Scientist: A lone tryptophan sits in a loop at this site on [ribosomal protein bS18]-alanine N-acetyltransferase from Rhodospirillales. The binder is a nanobody, and numbering is sequential along each chain.

Target: MSDLPEVTFCGIEHVDLLAEMHSRSFAVSAWNAKDFLGLLIQKTNKGFIYCKNGHPVGFIIWQEVAGEAEILTFCVDPGSRGQGYSKKIISLLFEHLNQASVYKMFLEVSEDNMIALSLYRTMGFEEVARRSKYYHRPDGLSVDAVIMSVDI

Starting nanobody: QVQLQESGGGLVQAGGSLRLSCTTSGFTSSGYTLSWFRQAPGEEREFVGAIIRSDGSTTYADSVKGRFTISRDNAKNTFYLQMNSLKTEDTAVYYCAARVSMGFLSDRALFYNYWGQGTQVTVSS

Predicted starting complex, target first:
């Protein structure tokens, strides 16, 4: 594969790569290439792949409309975790959104994802709502979805 | 290519019930959320509730919680809004809308990619 720029904005040519990366992070919940195609043909949906030394490390896809944004999926390859890449990717997204005159961003995360919750709080996100018993785990437990937002 | 079509609107007495339908077609994946919004004259569109097509998860606005139920029939590509215990303030044009978001719900109309034409619901006292 050709070396990718450090920040590679997503196009339809990336759907196979995105599906491969997503499968490493989300297993049975992973999206396939057709799903990524459906996302990326929407004019409101944008994404970038973050690369180190020409190799993809993680990516983020968001929807952006009328000064507001919402993260749709975000992952860092398992072998690259613990090196600050999640914070770097979110910081790069904040810079992009600020330049695009987006003033508010939302995301959704399960209440039991303590690592993601801690990261988002560090980046300035605050809880604004919950969807009660939204996620159903294989062990029969249900957990809330936490809706968070941040001013850009 | 993507189409949403509402039906089932009409006139109903306060305290009554009505069921709206939204038929969908033309999506490239099953990764969409369907929502009902409503708009009274002179008002902005108001979120009513949403359902994820793939797993049937739902959410509702506080103003309709306990009275309205969203359900689906994936074989017919149809979603329903069952409205019970109707009040005069439920009078509005009801819209179905779809968001291509791989299962993320939203109560913000701006995030919905596709919209139906609307169906009128009138609740008389």
């Amino acid at each position: 594969m050709s070396d990718l720029p450090e920040v590679t904005f997503c196009g339809i040519e990336h759907v196979d790569l995105l599906a491969e990366m997503h499968s490493r992070s989300f297993a049975v919940s992973a999206w396939n290439a057709k799903d990524f195609l459906g996302l990326l043909i929407q004019k409101t949906n944008k994404g970038f792949i973050y690369c180190k030394n020409g190799h993809p490390v993680g990516f983020i896809i968001w929807q952006e409309v009328a000064g507001e944004a919402e993260i749709l999926t975000f992952c860092v390859d398992p072998g690259s975790r613990g090196q600050g890449y999640s914070k770097k990717i979110i910081s790069l997204l904040f810079e992009h959104l600020n330049q695009a005159s987006v003033y508010k961003m939302f995301l959704e995360v399960s209440e039991d994802n303590m690592i993601a919750l801690s990261l988002y709080r560090t980046m300035g996100f605050e809880e604004v709502a919950r969807r009660s018993k939204y996620y159903h785990r294989p062990d029969g437990l249900s957990v809330d979805a936490v809706i968070m937002s941040v001013d850009i | 290519q993507v189409q949403l079509q509402e039906s089932g609107g009409g006139l109903v007495q306060a305290g009554g019930s009505l069921r709206l339908s939204c038929t969908t077609s033309g999506f490239t994946s099953s990764g969409y959320t369907l929502s009902w919004f409503r708009q009274a004259p002179g008002e902005e569109r108001e979120f009513v509730g949403a359902i994820i097509r793939s797993d049937g998860s739902t959410t509702y606005a506080d103003s309709v919680k306990g009275r309205f139920t969203i359900s689906r029939d994936n074989a017919k590509n149809t979603f329903y809004l069952q409205m019970n215990s109707l009040k005069t303030e439920d009078t509005a044009v009801y819209y179905c809308a779809a968001r291509v978001s791989m299962g993320f719900l939203s109560d913000r109309a701006l995030f919905y990619n596709y919209w139906g034409q609307g169906t009128q619901v009138t609740v008389s006292s």

Colleague: Every structure here is a model, and every effect on binding is computed from it, not measured.

Scientist: What does S29R do in CDR1?

Colleague: Predicted affinity falls sharply. The serine rests against target D35, and the variant cannot be placed reliably. Arginine may be too bulky here, despite its complementary charge.

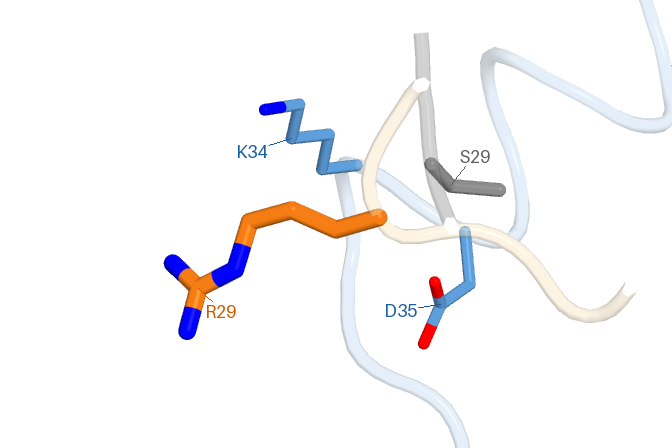
S29R overlaid on the earlier pose near target K34 and D35, with the old side chain gray, the new orange and target residues blue. Dashes in these pictures mark polar contacts in a single prediction; some don't hold up in repeat predictions, and the text doesn't count them.

Scientist: And T28N/F111H?

Colleague: The modelled interface deteriorates. Binder F111 lies against target Q63, E68 and A69, with a backbone hydrogen bond to Q63. Histidine instead bonds to target E70, and the pose shifts. Binder position 28 only grazes the target either way, so lost aromatic packing is the likelier cause.

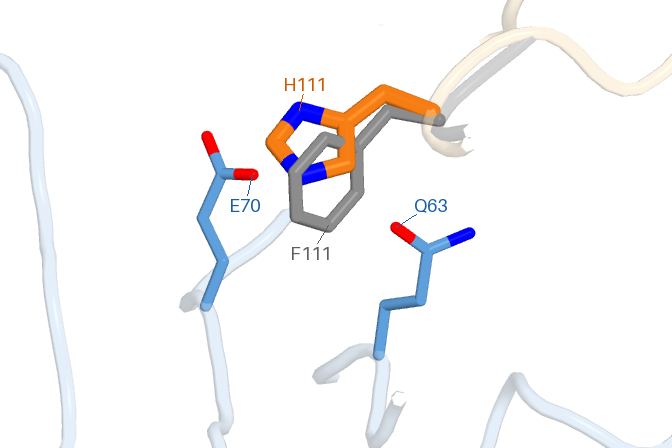
F111H near target Q63 and E70, with the old binder overlaid on the new pose.

Scientist: What about F111N/Y114L?

Colleague: The predicted effect is strongly negative, with no dependable pose. The binder gives up both the F111 ring and the tyrosine that hydrogen-bonds to target Q42. Either loss could be responsible.

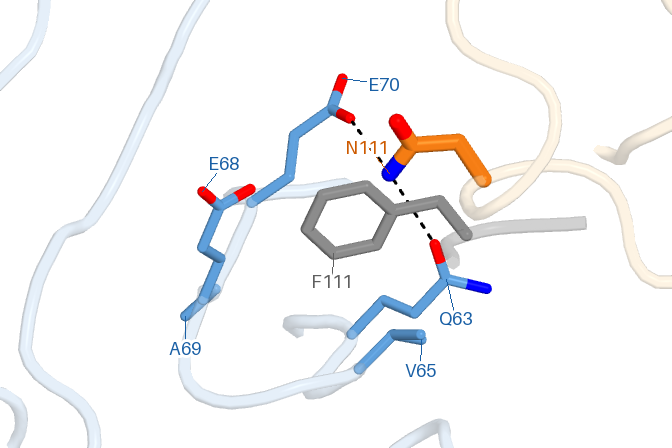
F111N beside target Q63, V65, E68, A69 and E70.

Scientist: How does R99H/L105E fare?

Colleague: Predicted affinity falls steeply, and the pose is again uncertain. Binder R99 had a salt bridge to target E70 and a hydrogen bond to Q63, while binder L105 leaned on target R131 and Y134. Removing a positive charge and adding a negative one probably suits this acidic patch poorly.

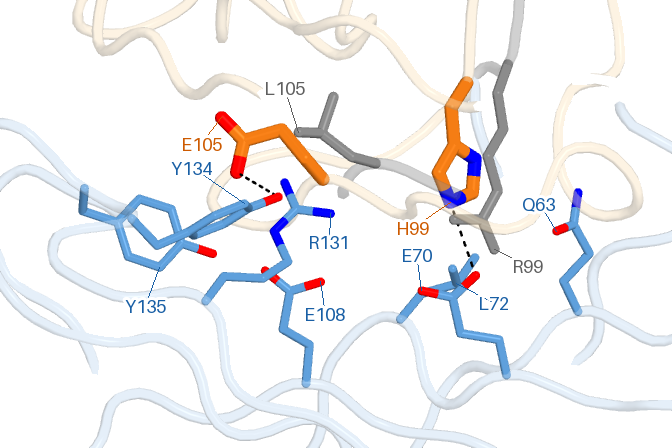
R99H/L105E among target Q63, E70, R131 and Y134.

Scientist: What comes of G31L/S106T?

Colleague: The modelled interface improves, making this the running best. Leucine reaches target W31 and D35, where glycine had no stable contact, while threonine loses serine's faint touch on target R131. Binder F104 gains backbone hydrogen bonds to target E70 and R131, though some packing elsewhere disappears.

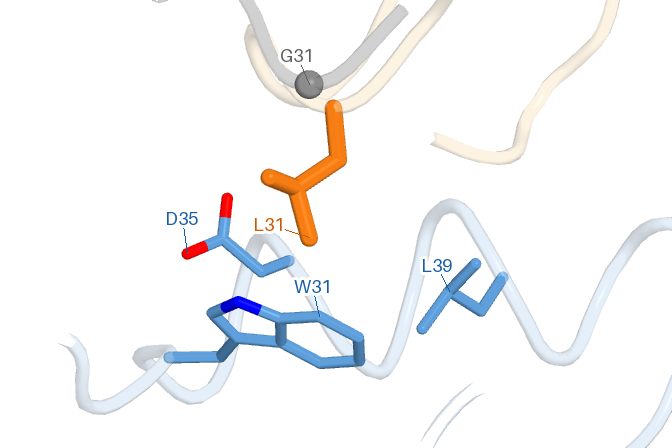
G31L near target W31, D35 and L39.

Scientist: Suppose L31G follows, keeping the threonine?

Colleague: Predicted affinity falls. Glycine only brushes target D35, and binder M102 returning to target W31 apparently cannot compensate. This round isolates a contribution from the leucine.

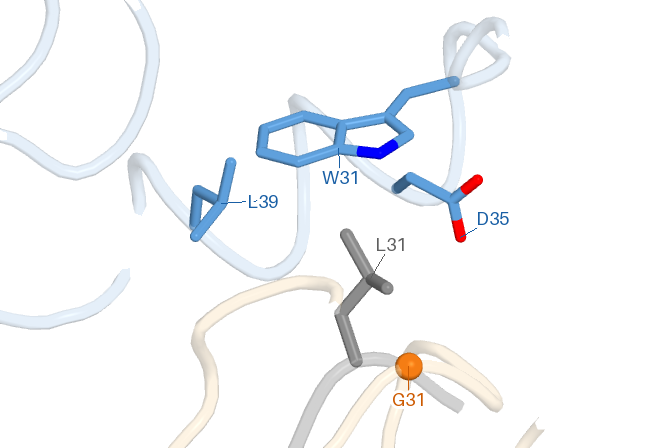
L31G near target W31, D35 and L39.

Scientist: And L31N/F104A?

Colleague: The predicted effect is negative. Asparagine loses leucine's packing. Alanine keeps the backbone bonds and touches target I147, but lacks the ring's contacts with target E70, F106, E108 and R131. Both mutations remove hydrophobic surface, so both may contribute.

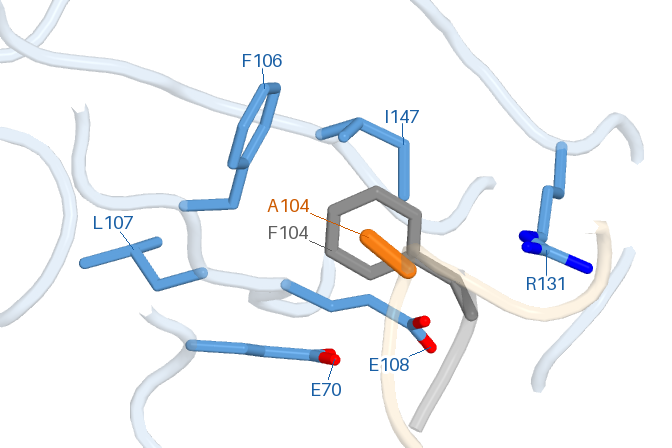
F104A among target E70, F106, E108, R131 and I147.

Scientist: What does L31K do alone?

Colleague: Predicted affinity rises, and lysine joins T106 in the running best. Like leucine, it lies against target W31 and D35, plausibly offering a hydrocarbon stem to the ring and a positive charge near the acid. Binder R53 also gains packing on target Y134, and binder N113 a hydrogen bond to target Q42.

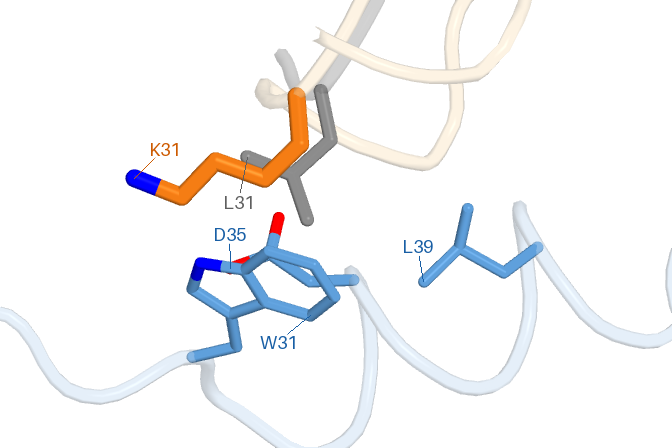
L31K beside target W31, D35 and L39.

Scientist: How about S29Q/I52Y?

Colleague: The modelled interface deteriorates badly. In CDR2, tyrosine adds a hydrogen bond to target R131 and contact with Y134. But glutamine loses serine's hydrogen bond to target D35, and neighbouring binder T28 and K31 lose packing. A loosened CDR1 may outweigh the gains.

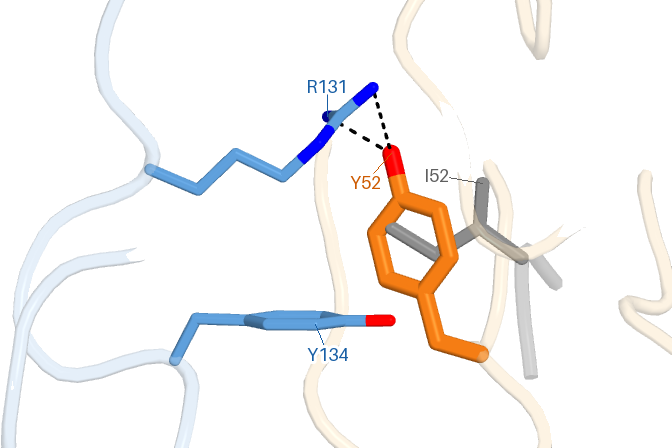
I52Y beside target R131 and Y134.

Scientist: What happens with R99H by itself?

Colleague: Predicted affinity falls a long way. Histidine, shorter and mostly neutral, hydrogen-bonds to target E70 but loses the salt bridge and the bond to target Q63. The pose shifts, and new contacts around CDR2 seem unable to make up the difference.

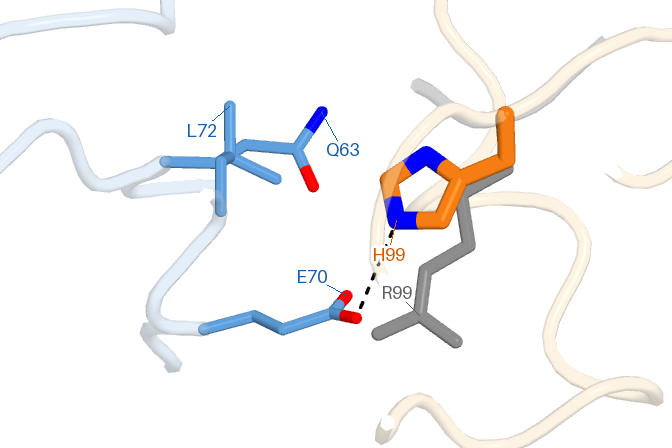
R99H near target Q63, E70 and L72, with the old binder overlaid on the new pose.

Scientist: And R53W/N113Q?

Colleague: The predicted effect is heavily negative. Binder R53 forms a salt bridge with target E108 and a hydrogen bond with Y134, whereas tryptophan finds no lasting contact. Glutamine still touches target Q42 but loses asparagine's hydrogen bond. The two costs cannot be separated.

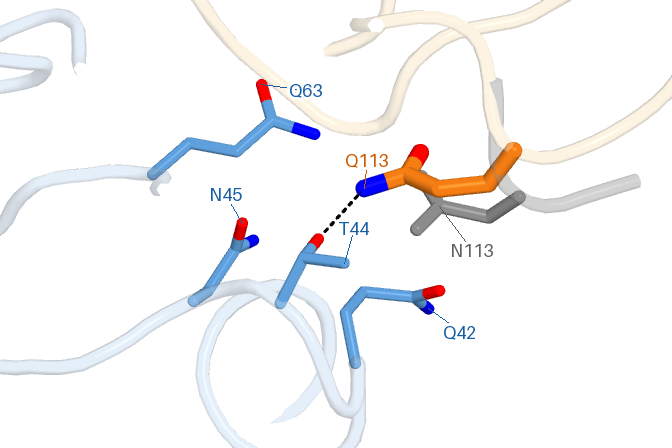
N113Q near target Q42, T44, N45 and Q63.

Scientist: Where does K31N/T106Q land?

Colleague: The modelled interface deteriorates. Asparagine hydrogen-bonds to target D35 and glutamine to target R131, yet lysine's charge and its packing against target W31 are gone. Those may be worth more than the added bonds.

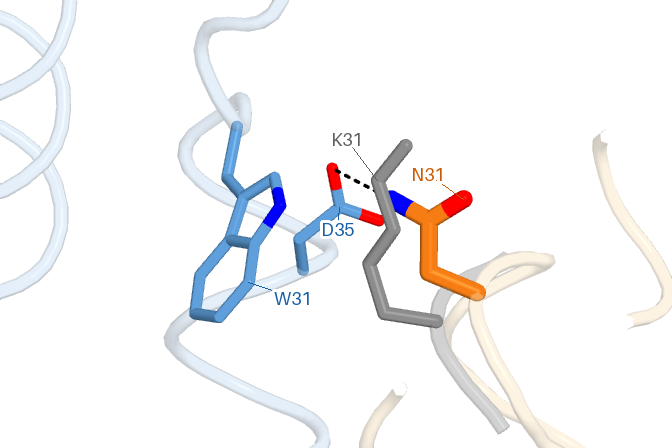
K31N beside target W31 and D35.

Scientist: What about V100I/S101T in CDR3?

Colleague: Predicted affinity is essentially unchanged, so the running best stays. Isoleucine keeps contact with target L39 and Q42 and adds G38, but loses a backbone bond to N45. Threonine sits on target L72 as serine did. There seems to be room for slightly larger side chains.

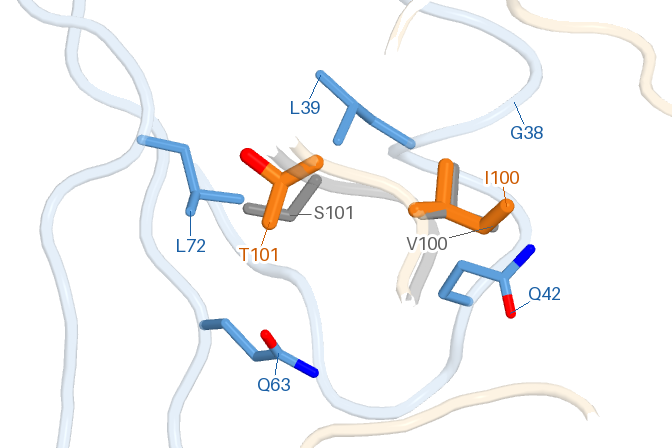
V100I/S101T near target G38, L39, Q42 and L72.

Scientist: And G103N?

Colleague: The predicted effect is severely negative. Glycine only skims target E70. Asparagine meets target E108, but the pose moves and binder F104 loses its backbone bond to target E70. The loop probably needs glycine's small size or backbone freedom.

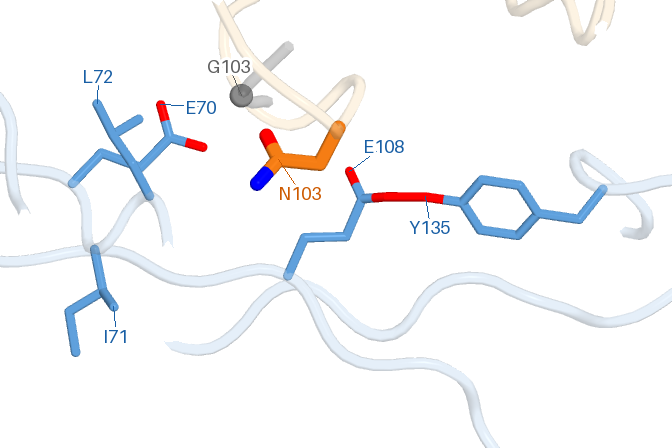
G103N among target E70, L72, E108 and Y135.

Scientist: How does R99K compare?

Colleague: Predicted affinity falls sharply. Lysine retains the salt bridge to target E70 but loses the bond to Q63, and binder L105 loses its backbone bond to target E70. Charge alone appears insufficient, since arginine's branched tip can engage both partners.

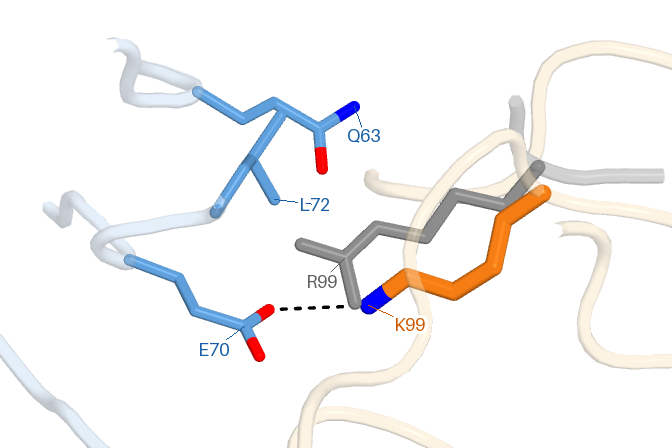
R99K near target Q63, E70 and L72.

Scientist: What of S29K/R99L?

Colleague: The modelled interface deteriorates greatly, leaving no trustworthy pose. Leucine cannot make arginine's polar contacts, and lysine may crowd target D35. Other mutations at each position were costly alone.

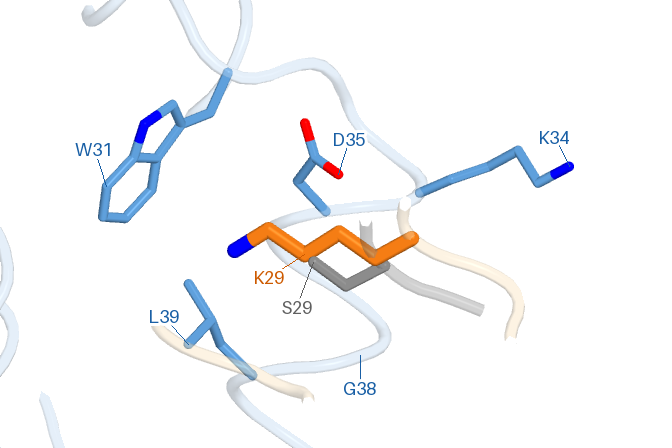
S29K overlaid on the earlier pose near target W31, K34, D35 and G38.

Scientist: And F104W/A109P?

Colleague: The predicted effect is positive, and both mutations enter the running best. Tryptophan keeps the backbone bond to target E70 and the packing on R131 and I147, while reaching target F106 and A129. Binder position 109 makes no steady contact before or after, though proline might stiffen CDR3. Neither mutation can take sole credit.

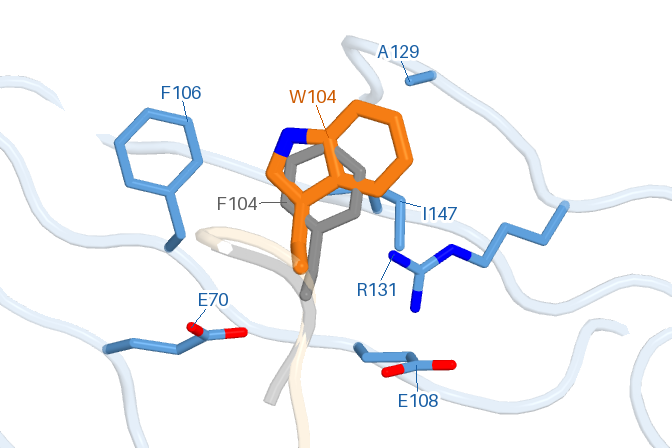
F104W among target E70, F106, A129, R131 and I147.

Scientist: Which design is best overall?

Colleague: The one carrying G31K/F104W/S106T/A109P, whose predicted affinity is far above that of the start.

Its sequence: QVQLQESGGGLVQAGGSLRLSCTTSGFTSSKYTLSWFRQAPGEEREFVGAIIRSDGSTTYADSVKGRFTISRDNAKNTFYLQMNSLKTEDTAVYYCAARVSMGWLTDRPLFYNYWGQGTQVTVSS

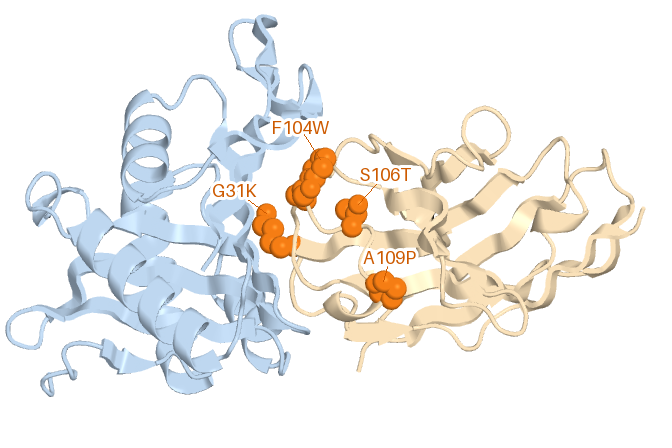
The final complex, with the target pale blue, the binder pale orange and side chains that differ from the start as orange spheres.

Scientist: So what does this target want from a binder?

Colleague: The predictions favor a CDR3 fitted to the target's strands: arginine at 99 linking target Q63 and E70, glycine at 103, a large aromatic at 104 against target R131 and I147, and phenylalanine at 111 beside target Q63 and E68. In CDR1, they favor a small serine at 29 bonding to target D35, and a long side chain at 31, preferably lysine, against target W31. Binder R53, N113 and Y114 look worth keeping, though that evidence comes from paired mutations.

They argue against enlarging binder positions 29 or 103, stripping the rings from 104 or 111, and replacing R99, even with another positive charge. New contacts tend not to help the modelled interface when they come with the loss of these anchors.